The target is the DUF2642 domain-containing protein from Lysinibacillus telephonicus.

Target sequence: MSPYFNETAKNLIGQKITVQTSDKIVQQGILRHVLPQYIVLEIGQVPFFIHTEQIIWLSLDGPNNF

Starting minibinder: SDDDDGYVFPLVFRFTSDPDDQYESILRGVKRSGGTSSMRSALRELRRKFRSAKSKEEKLKAINEFIRKLVKSGKYQITFIINPEN

Computed backbone of the complex, before any changes:
């Protein structure tokens, strides 16, 4: 995964995002950390580690989705 | 005027590692969405910085600044397509 993704994704820290991974599962949570090979998505106060190579798409949601 | 303050404008960008390809993907996505006055202002600044950039790093910085402006505005739903399926 390109270092450029890490820099772009850092703009989303603290925001509610939606992610679809290669297994087709869609998850929504608050982006807490961006690491070299994965992101940390907080869902219900539980951290989920998602490898960036598994992300099909990532979406910044509107402000009223909690 | 009728800027829909309660509405979120959808934007879809293909994420690429090549800053020139990323720039073109942004231009295509903005054209498809129709653009707002705030988008046109941010896009004009991106174009200016991109044309004057002397390195890939400067081009990437300009792109990141543009994305940051869109995120902070709160007006856009932004989708990054990262590893599209075939």
């Amino acid at each position: 995964m390109s270092p450029y993704f890490n820099e772009t994704a850092k703009n989303l820290i603290g925001q509610k995002i939606t992610v679809q991974t290669s297994d087709k599962i869609v998850q929504q949570g608050i982006l807490r950390h961006v690491l070299p090979q994965y992101i940390v998505l907080e869902i219900g106060q539980v951290p989920f580690f998602i490898h960036t190579e598994q992300i099909i798409w990532l979406s910044l949601d509107g402000p009223n989705n909690f | 005027s009728d800027d829909d303050d309660g509405y979120v404008f959808p934007l879809v960008f293909r994420f690429t590692s090549d800053p020139d390809d990323q720039y073109e993907s942004i231009l295509r996505g903005v054209k498809r969405s129709g653009g707002t006055s705030s988008m046109r202002s941010a896009l004009r600044e991106l174009r200016r910085k991109f044309r004057s950039a002397k390195s890939k790093e400067e081009k990437l910085k300009a792109i990141n600044e543009f994305i940051r402006k869109l995120v902070k505005s709160g007006k856009y739903q932004i989708t990054f397509i990262i590893n599209p399926e075939n």

Every structure and outcome here is computed by a structural model, and none has been verified by measurement.

## Round 1

Is the predicted effect of G74→I + I78→T on affinity positive, negative, or null? Negative, relative to the parent sequence, meaning the best design so far.

In the parent, binder G74 sits in a loop and grazes target P63. Binder I78, on the second strand, rests against target L60 and shares a backbone hydrogen bond with it. The variant has no reliable placement on the target, so its contacts are unknown. Threonine may suit a leucine neighbor poorly, or the loop may need glycine's flexibility.

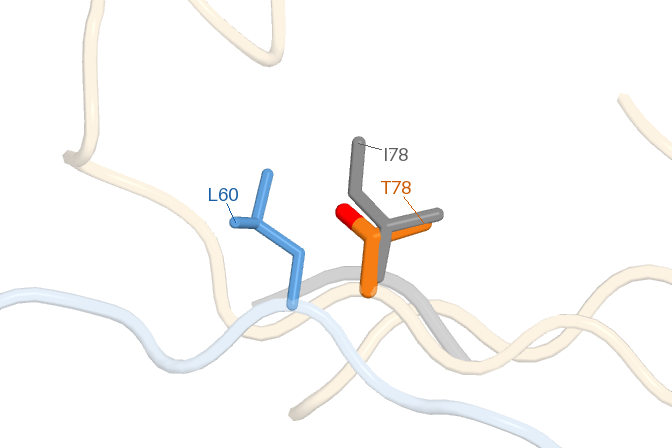
Binder I78→T beside target L60, with the old side chain gray, the new one orange and target residues blue. Dashes in these pictures mark polar contacts in a single prediction; the text counts only contacts that most of the models share.

## Round 2

Which tag does the model give Y76→M + I82→W: better, worse, or tie? Worse.

Binder Y76, in a loop, only brushes target L60. Binder I82 does more, nestling against target M1, F5 and I55 while its backbone bonds to I56. Again the model cannot settle on a bound arrangement. Tryptophan may be too bulky for that hydrophobic nook, though the two swaps cannot be separated.

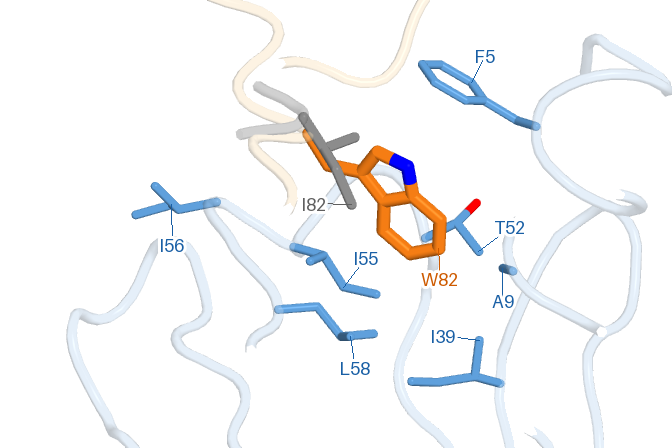
Binder I82→W among target residues including F5, I55 and I56.

## Round 3

What's the predicted binding verdict on Q77→Y + N83→P? Unfavorable: weaker binding.

Both are binder loop positions. Q77 skims target S59, L60 and D61, while N83 hydrogen-bonds to the backbone of target T52, E53, I55 and I56. The variant's position is too uncertain to read contacts from. Proline has neither a backbone NH nor a polar side chain, so it plausibly disrupts that network.

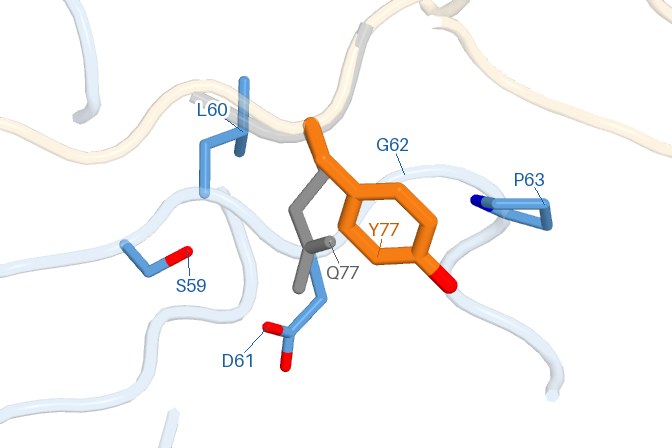
Binder Q77→Y near target S59, L60 and D61.

## Round 4

Is the L60→I + I78→F variant predicted to bind worse than the parent sequence? Yes, worse.

Binder position 60, on the third helix, touches target Y4 as either leucine or isoleucine. Binder F78 keeps the side-chain contact and backbone bond with target L60, and adds a hydrogen bond from its backbone to target S59. These contacts do not explain the decline. Isoleucine's branching near the backbone may suit the helix less well. The starting design remains the parent.

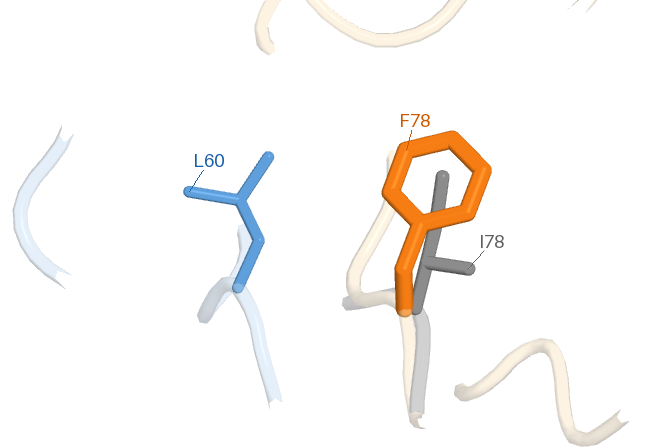
Binder I78→F beside target L60.

## Round 5

Does V71→S + P84→Q have a positive, negative, or null effect on predicted affinity? Negative, by a wide margin.

Binder V71 reaches from the third helix to target L12 and L60, while loop residue P84 has only glancing contact with target I56. No dependable complex emerges for the variant. A small, polar serine would cover two leucines poorly, which makes it the likelier culprit, although losing proline's rigidity could also matter.

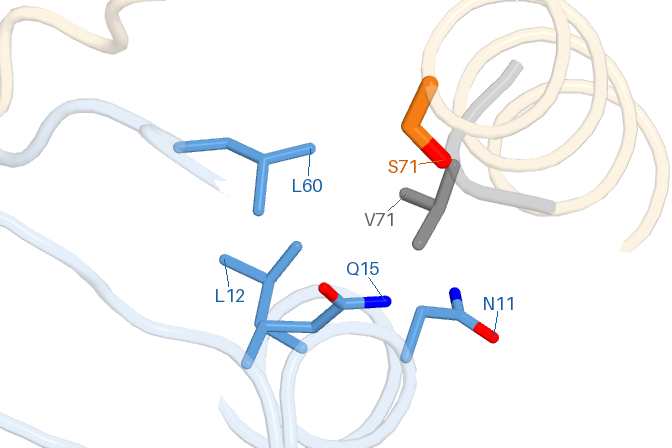
Binder V71→S near target N11, L12, Q15 and L60.

## Round 6

Would the model tag L60→F + N83→R as better, worse, or a tie? Better, and both swaps enter the parent sequence.

Binder F60 keeps the contact with target Y4, now offering one aromatic ring to another. Binder R83 gives up asparagine's bonds to target T52 and I55, keeps those to the backbone of E53 and I56, and lays its long side chain along both residues. Either the ring or arginine's added reach could account for the gain.

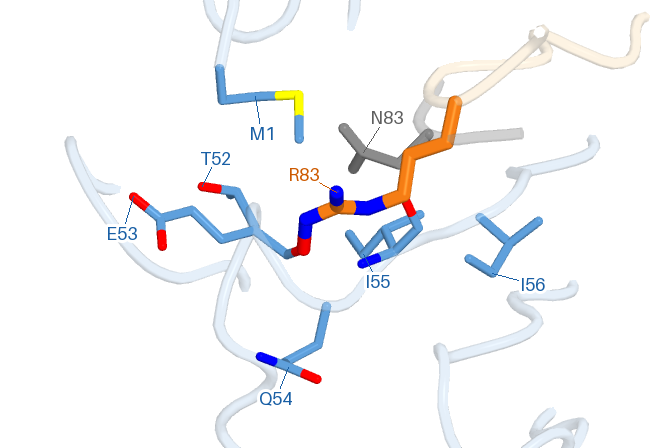
Binder N83→R near target T52, E53, I55 and I56.

## Round 7

What verdict does the model reach on T16→S + P19→L? Strongly favorable: much tighter predicted binding, so both swaps carry forward.

Binder loop position 16 makes no lasting contact before or after. On the first helix, P19 had none either, but L19 reaches target Y4. Binder F60 also gains contact with target E7. Covering more of the tyrosine with a hydrophobic side chain is a plausible explanation, though serine's share is not isolated.

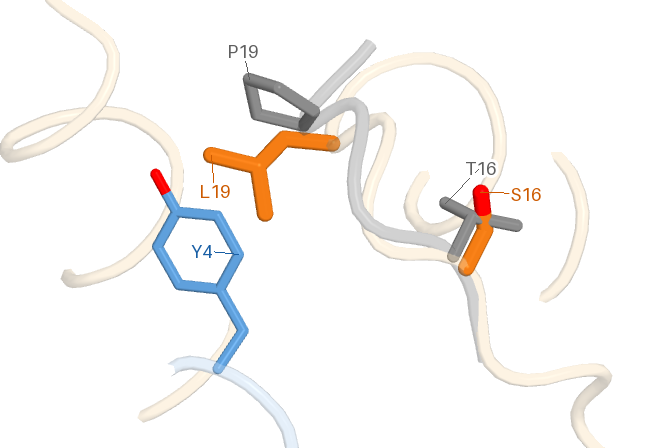
Binder P19→L and T16→S, with target Y4.

## Round 8

Is L19→K + R83→H expected to bind worse than the parent sequence? Yes, it is.

Binder K19 still lies against target Y4. Binder H83 retains the backbone bond to target I56 and picks up contact with M1. With no contact lost, any explanation is tentative: lysine puts a charged, flexible chain where leucine offered a compact hydrophobic surface, and histidine lacks arginine's reach.

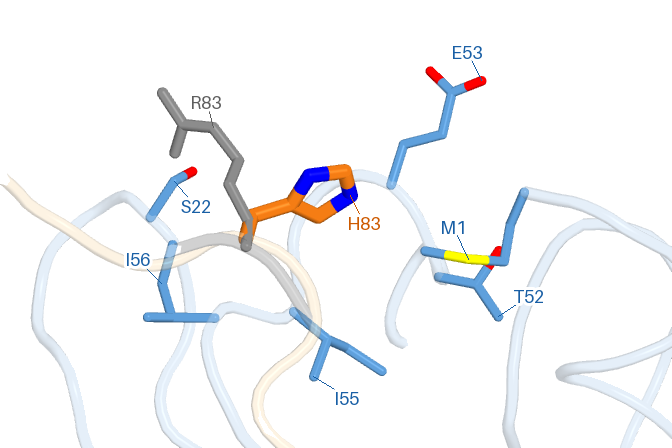
Binder R83→H among target residues including M1, E53 and I56.

## Round 9

Positive, negative, or null: what does Y7→E + F80→L do to predicted affinity? The effect is negative.

Binder loop position 7 has no persistent target contact in either form. On the second strand, binder F80 reaches T8 on the target's helix. L80 keeps the backbone bond to target L58 and leans on that residue, but loses T8. Leucine may span the gap between the target's strand and helix less fully.

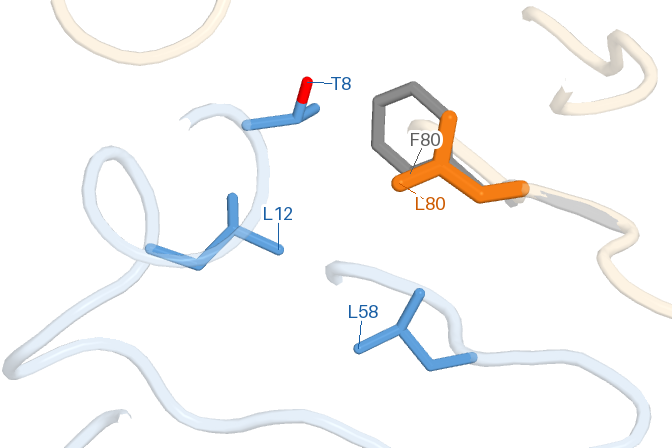
Binder F80→L with target T8, L12 and L58.

## Round 10

Better, worse, or tie: which prediction fits L19→Y + Q77→F? Worse, and by a lot.

Binder Y19 still meets target Y4, and F77 extends glutamine's contact with target D61 to S59 and L60. Elsewhere, binder Q22 and I63 gain target Y4, binder I67 gains target T8, and binder F15 loses target S2. The broader contact does not account for the decline, and it reminds us that touching more need not mean fitting better.

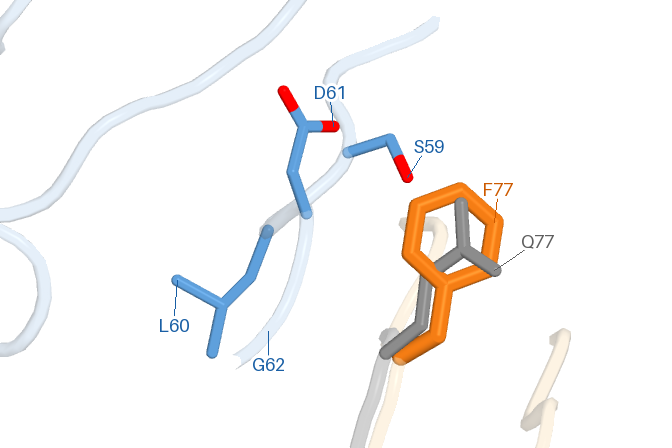
Binder Q77→F beside target S59, L60, D61 and G62.

## Round 11

What's the computed binding verdict on F60→M + R68→Y? Unfavorable: much weaker binding.

Both positions lie on the binder's third helix. M60 touches target Y4 and E7, just as phenylalanine did. Y68 presses on target N11, which arginine only grazed, and binder I67 now meets N11 too. The contacts give no clear cause. Trading a rigid ring for flexible methionine may loosen the fit, or losing arginine's charge may hurt.

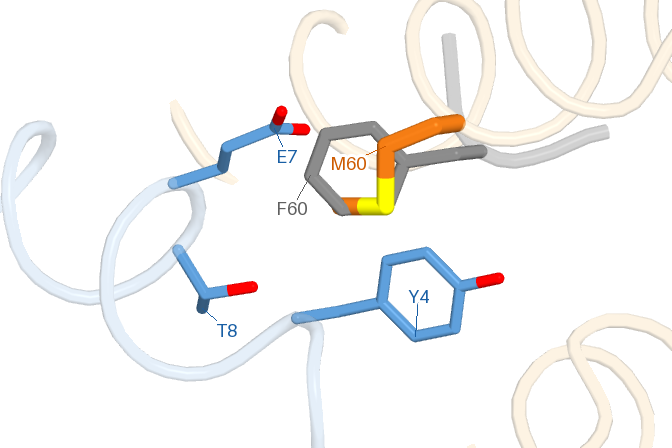
Binder F60→M near target Y4, E7 and T8.

## Round 12

Does the model expect F15→V + E85→D to bind worse than the parent sequence? No, it is better, and becomes the new parent.

Both swaps shorten binder loop residues. F15 lay against target S2, Y4 and F5, whereas V15 only brushes S2, F5 and T8. E85 grazed target K24 and I56, and D85 grazes just I56. Meanwhile binder I67 gains target N11, and binder F80 gains target L12. Perhaps removing bulk at 15 lets the neighboring helix and strand seat more closely.

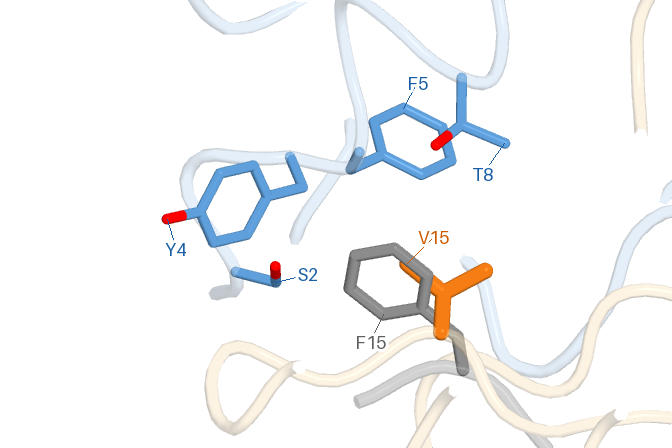
Binder F15→V with target S2, Y4, F5 and T8.

## Round 13

Is the modelled effect of V15→F + F80→L on affinity positive, negative, or null? Strongly negative.

Binder F15 recovers its contacts with target S2, Y4 and F5. Binder L80 keeps its contact and backbone bond with target L58, but loses the hold phenylalanine had on T8 and L12. Binder I67 also leaves target N11. A ring at 15 apparently cannot stand in for one at 80.

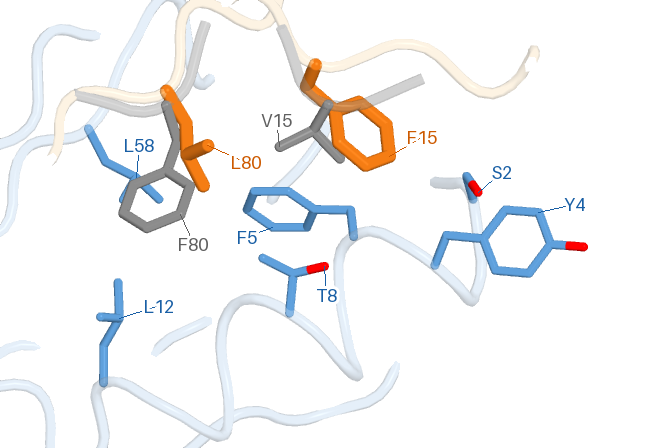
Binder F80→L and V15→F with target S2, Y4, F5, T8, L12 and L58.

## Round 14

How would the model tag F80→L + I81→E: better, worse, or tie? Much worse.

Binder L80 now touches target F5 and T8 and keeps the backbone bond to L58, but its side chain loses L12 and L58. Its strand neighbor at 81 skims target I56 and W57 as either residue. Binder V15 draws closer to target Y4 and F5, binder V8 gains target G62, and binder I67 loses target N11. Every variant carrying L80 has fallen behind, which suggests the ring matters, though that swap never comes alone.

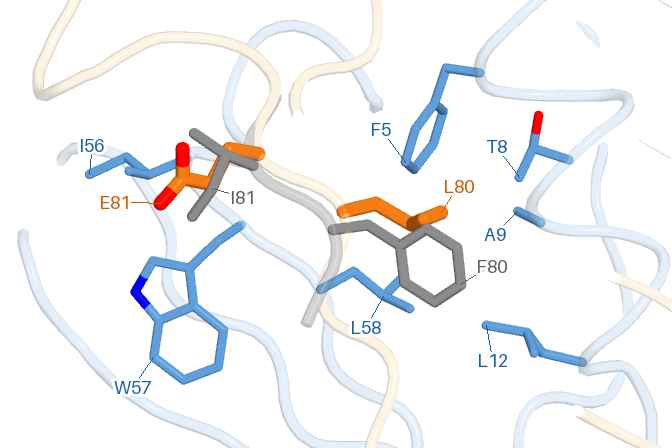
Binder F80→L and I81→E among target residues including F5, T8, L12, W57 and L58.

## Round 15

What binding verdict is predicted for V15→F + I81→E? Unfavorable: weaker binding.

Binder F15 rests on target Y4 and F5, and E81 stays at the fringe of target I56 and W57. Binder I67 loses target N11, and binder F80 loses side-chain contact with target L58. This fits the idea that bulk at 15 displaces other contacts, although glutamate, a poorer strand former than isoleucine, may contribute.

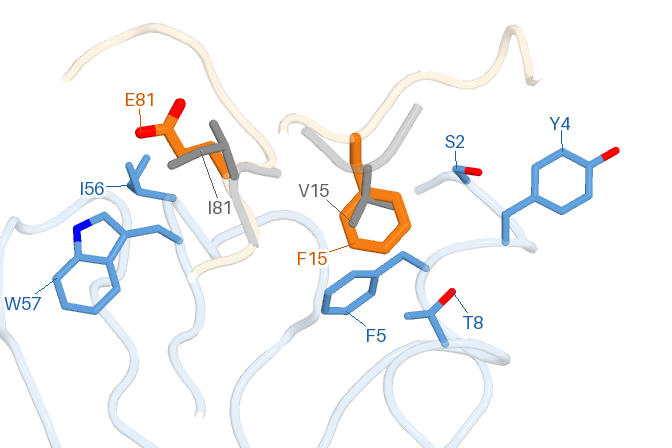
Binder V15→F and I81→E near target Y4, F5, I56 and W57.

## Round 16

Is V15→F + I82→N a worse binder than the parent sequence in the model? Yes, worse.

Binder F15 covers target S2, Y4, F5 and T8. Binder N82 keeps target M1, F5 and the backbone bond to I56, but trades hydrophobic contact with I55 and I56 for hydrogen bonds to the backbone of T52 and I55. Binder I67 shifts from target N11 to T8, and binder F80 again loses side-chain contact with target L58. The new bonds may not repay burying a polar group, but F15 could also explain the result.

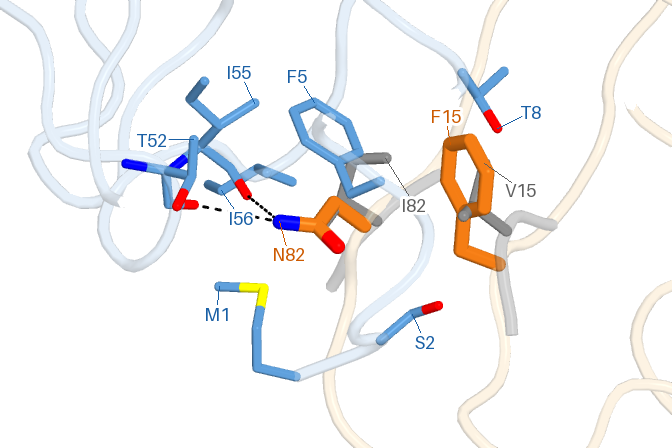
Binder I82→N and V15→F among target residues including M1, F5, T52, I55 and I56.

## Round 17

Should we expect N64→Q + I67→V to have a positive, negative, or null effect on affinity? The prediction is negative.

On the binder's third helix, Q64 keeps asparagine's hydrogen bond to target N11, and also touches and bonds to target T8. Binder V67 still meets N11. The contacts leave the decline unexplained, though glutamine has more flexibility to surrender on binding and valine offers less surface.

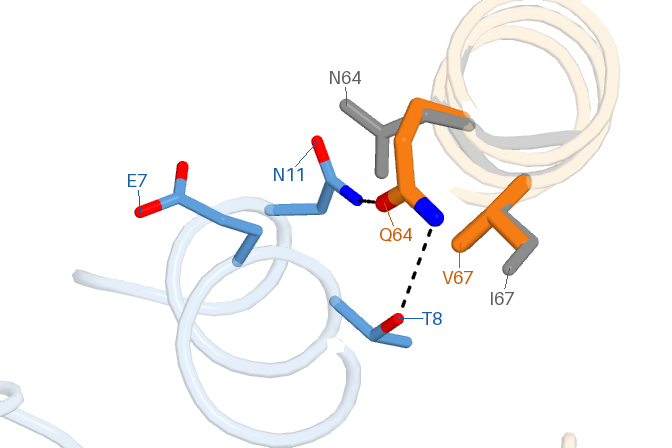
Binder N64→Q and I67→V with target E7, T8 and N11.

## What the target wants

The best design overall comes from round 12 and carries F15→V + T16→S + P19→L + L60→F + N83→R + E85→D. It has a confidently modelled interface and is predicted to bind far better than the start.

Final sequence: SDDDDGYVFPLVFRVSSDLDDQYESILRGVKRSGGTSSMRSALRELRRKFRSAKSKEEKFKAINEFIRKLVKSGKYQITFIIRPDN

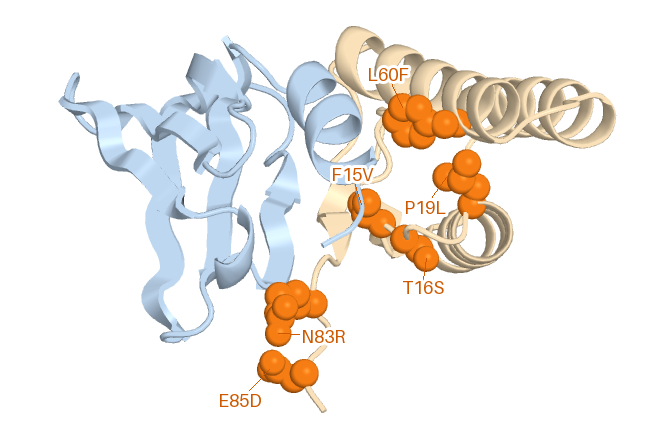
The whole final complex, with the target pale blue, the binder pale orange and side chains that differ from the start as orange spheres.

Since the swaps came in pairs, each preference is an inference. The predictions favor a binder that pairs along the target's strand, with backbone bonds from binder 78, 80 and 82–83 to target L60, L58 and I56, respectively. Binder T79 supports this by touching target W57 and hydrogen-bonding to S59. Hydrophobic side chains complete the fit: isoleucine at 78 against target L60, phenylalanine at 80 across T8, L12 and L58, and isoleucine at 82 among M1, F5, I55 and I56.

Along the target's helix, they favor leucine at binder 19 and phenylalanine at 60 around Y4, asparagine at 64 and isoleucine at 67 beside N11, and valine at 71 against target L12 and L60. They also lean toward a small side chain at binder 15 and arginine at 83.

The predictions argue against polar residues at binder 71, 78 and 82, leucine at 80, proline at 83, and large rings at 15, 19, 77 and 82. Extra contacts alone are a poor guide, since several variants gain them and are still predicted to bind more weakly.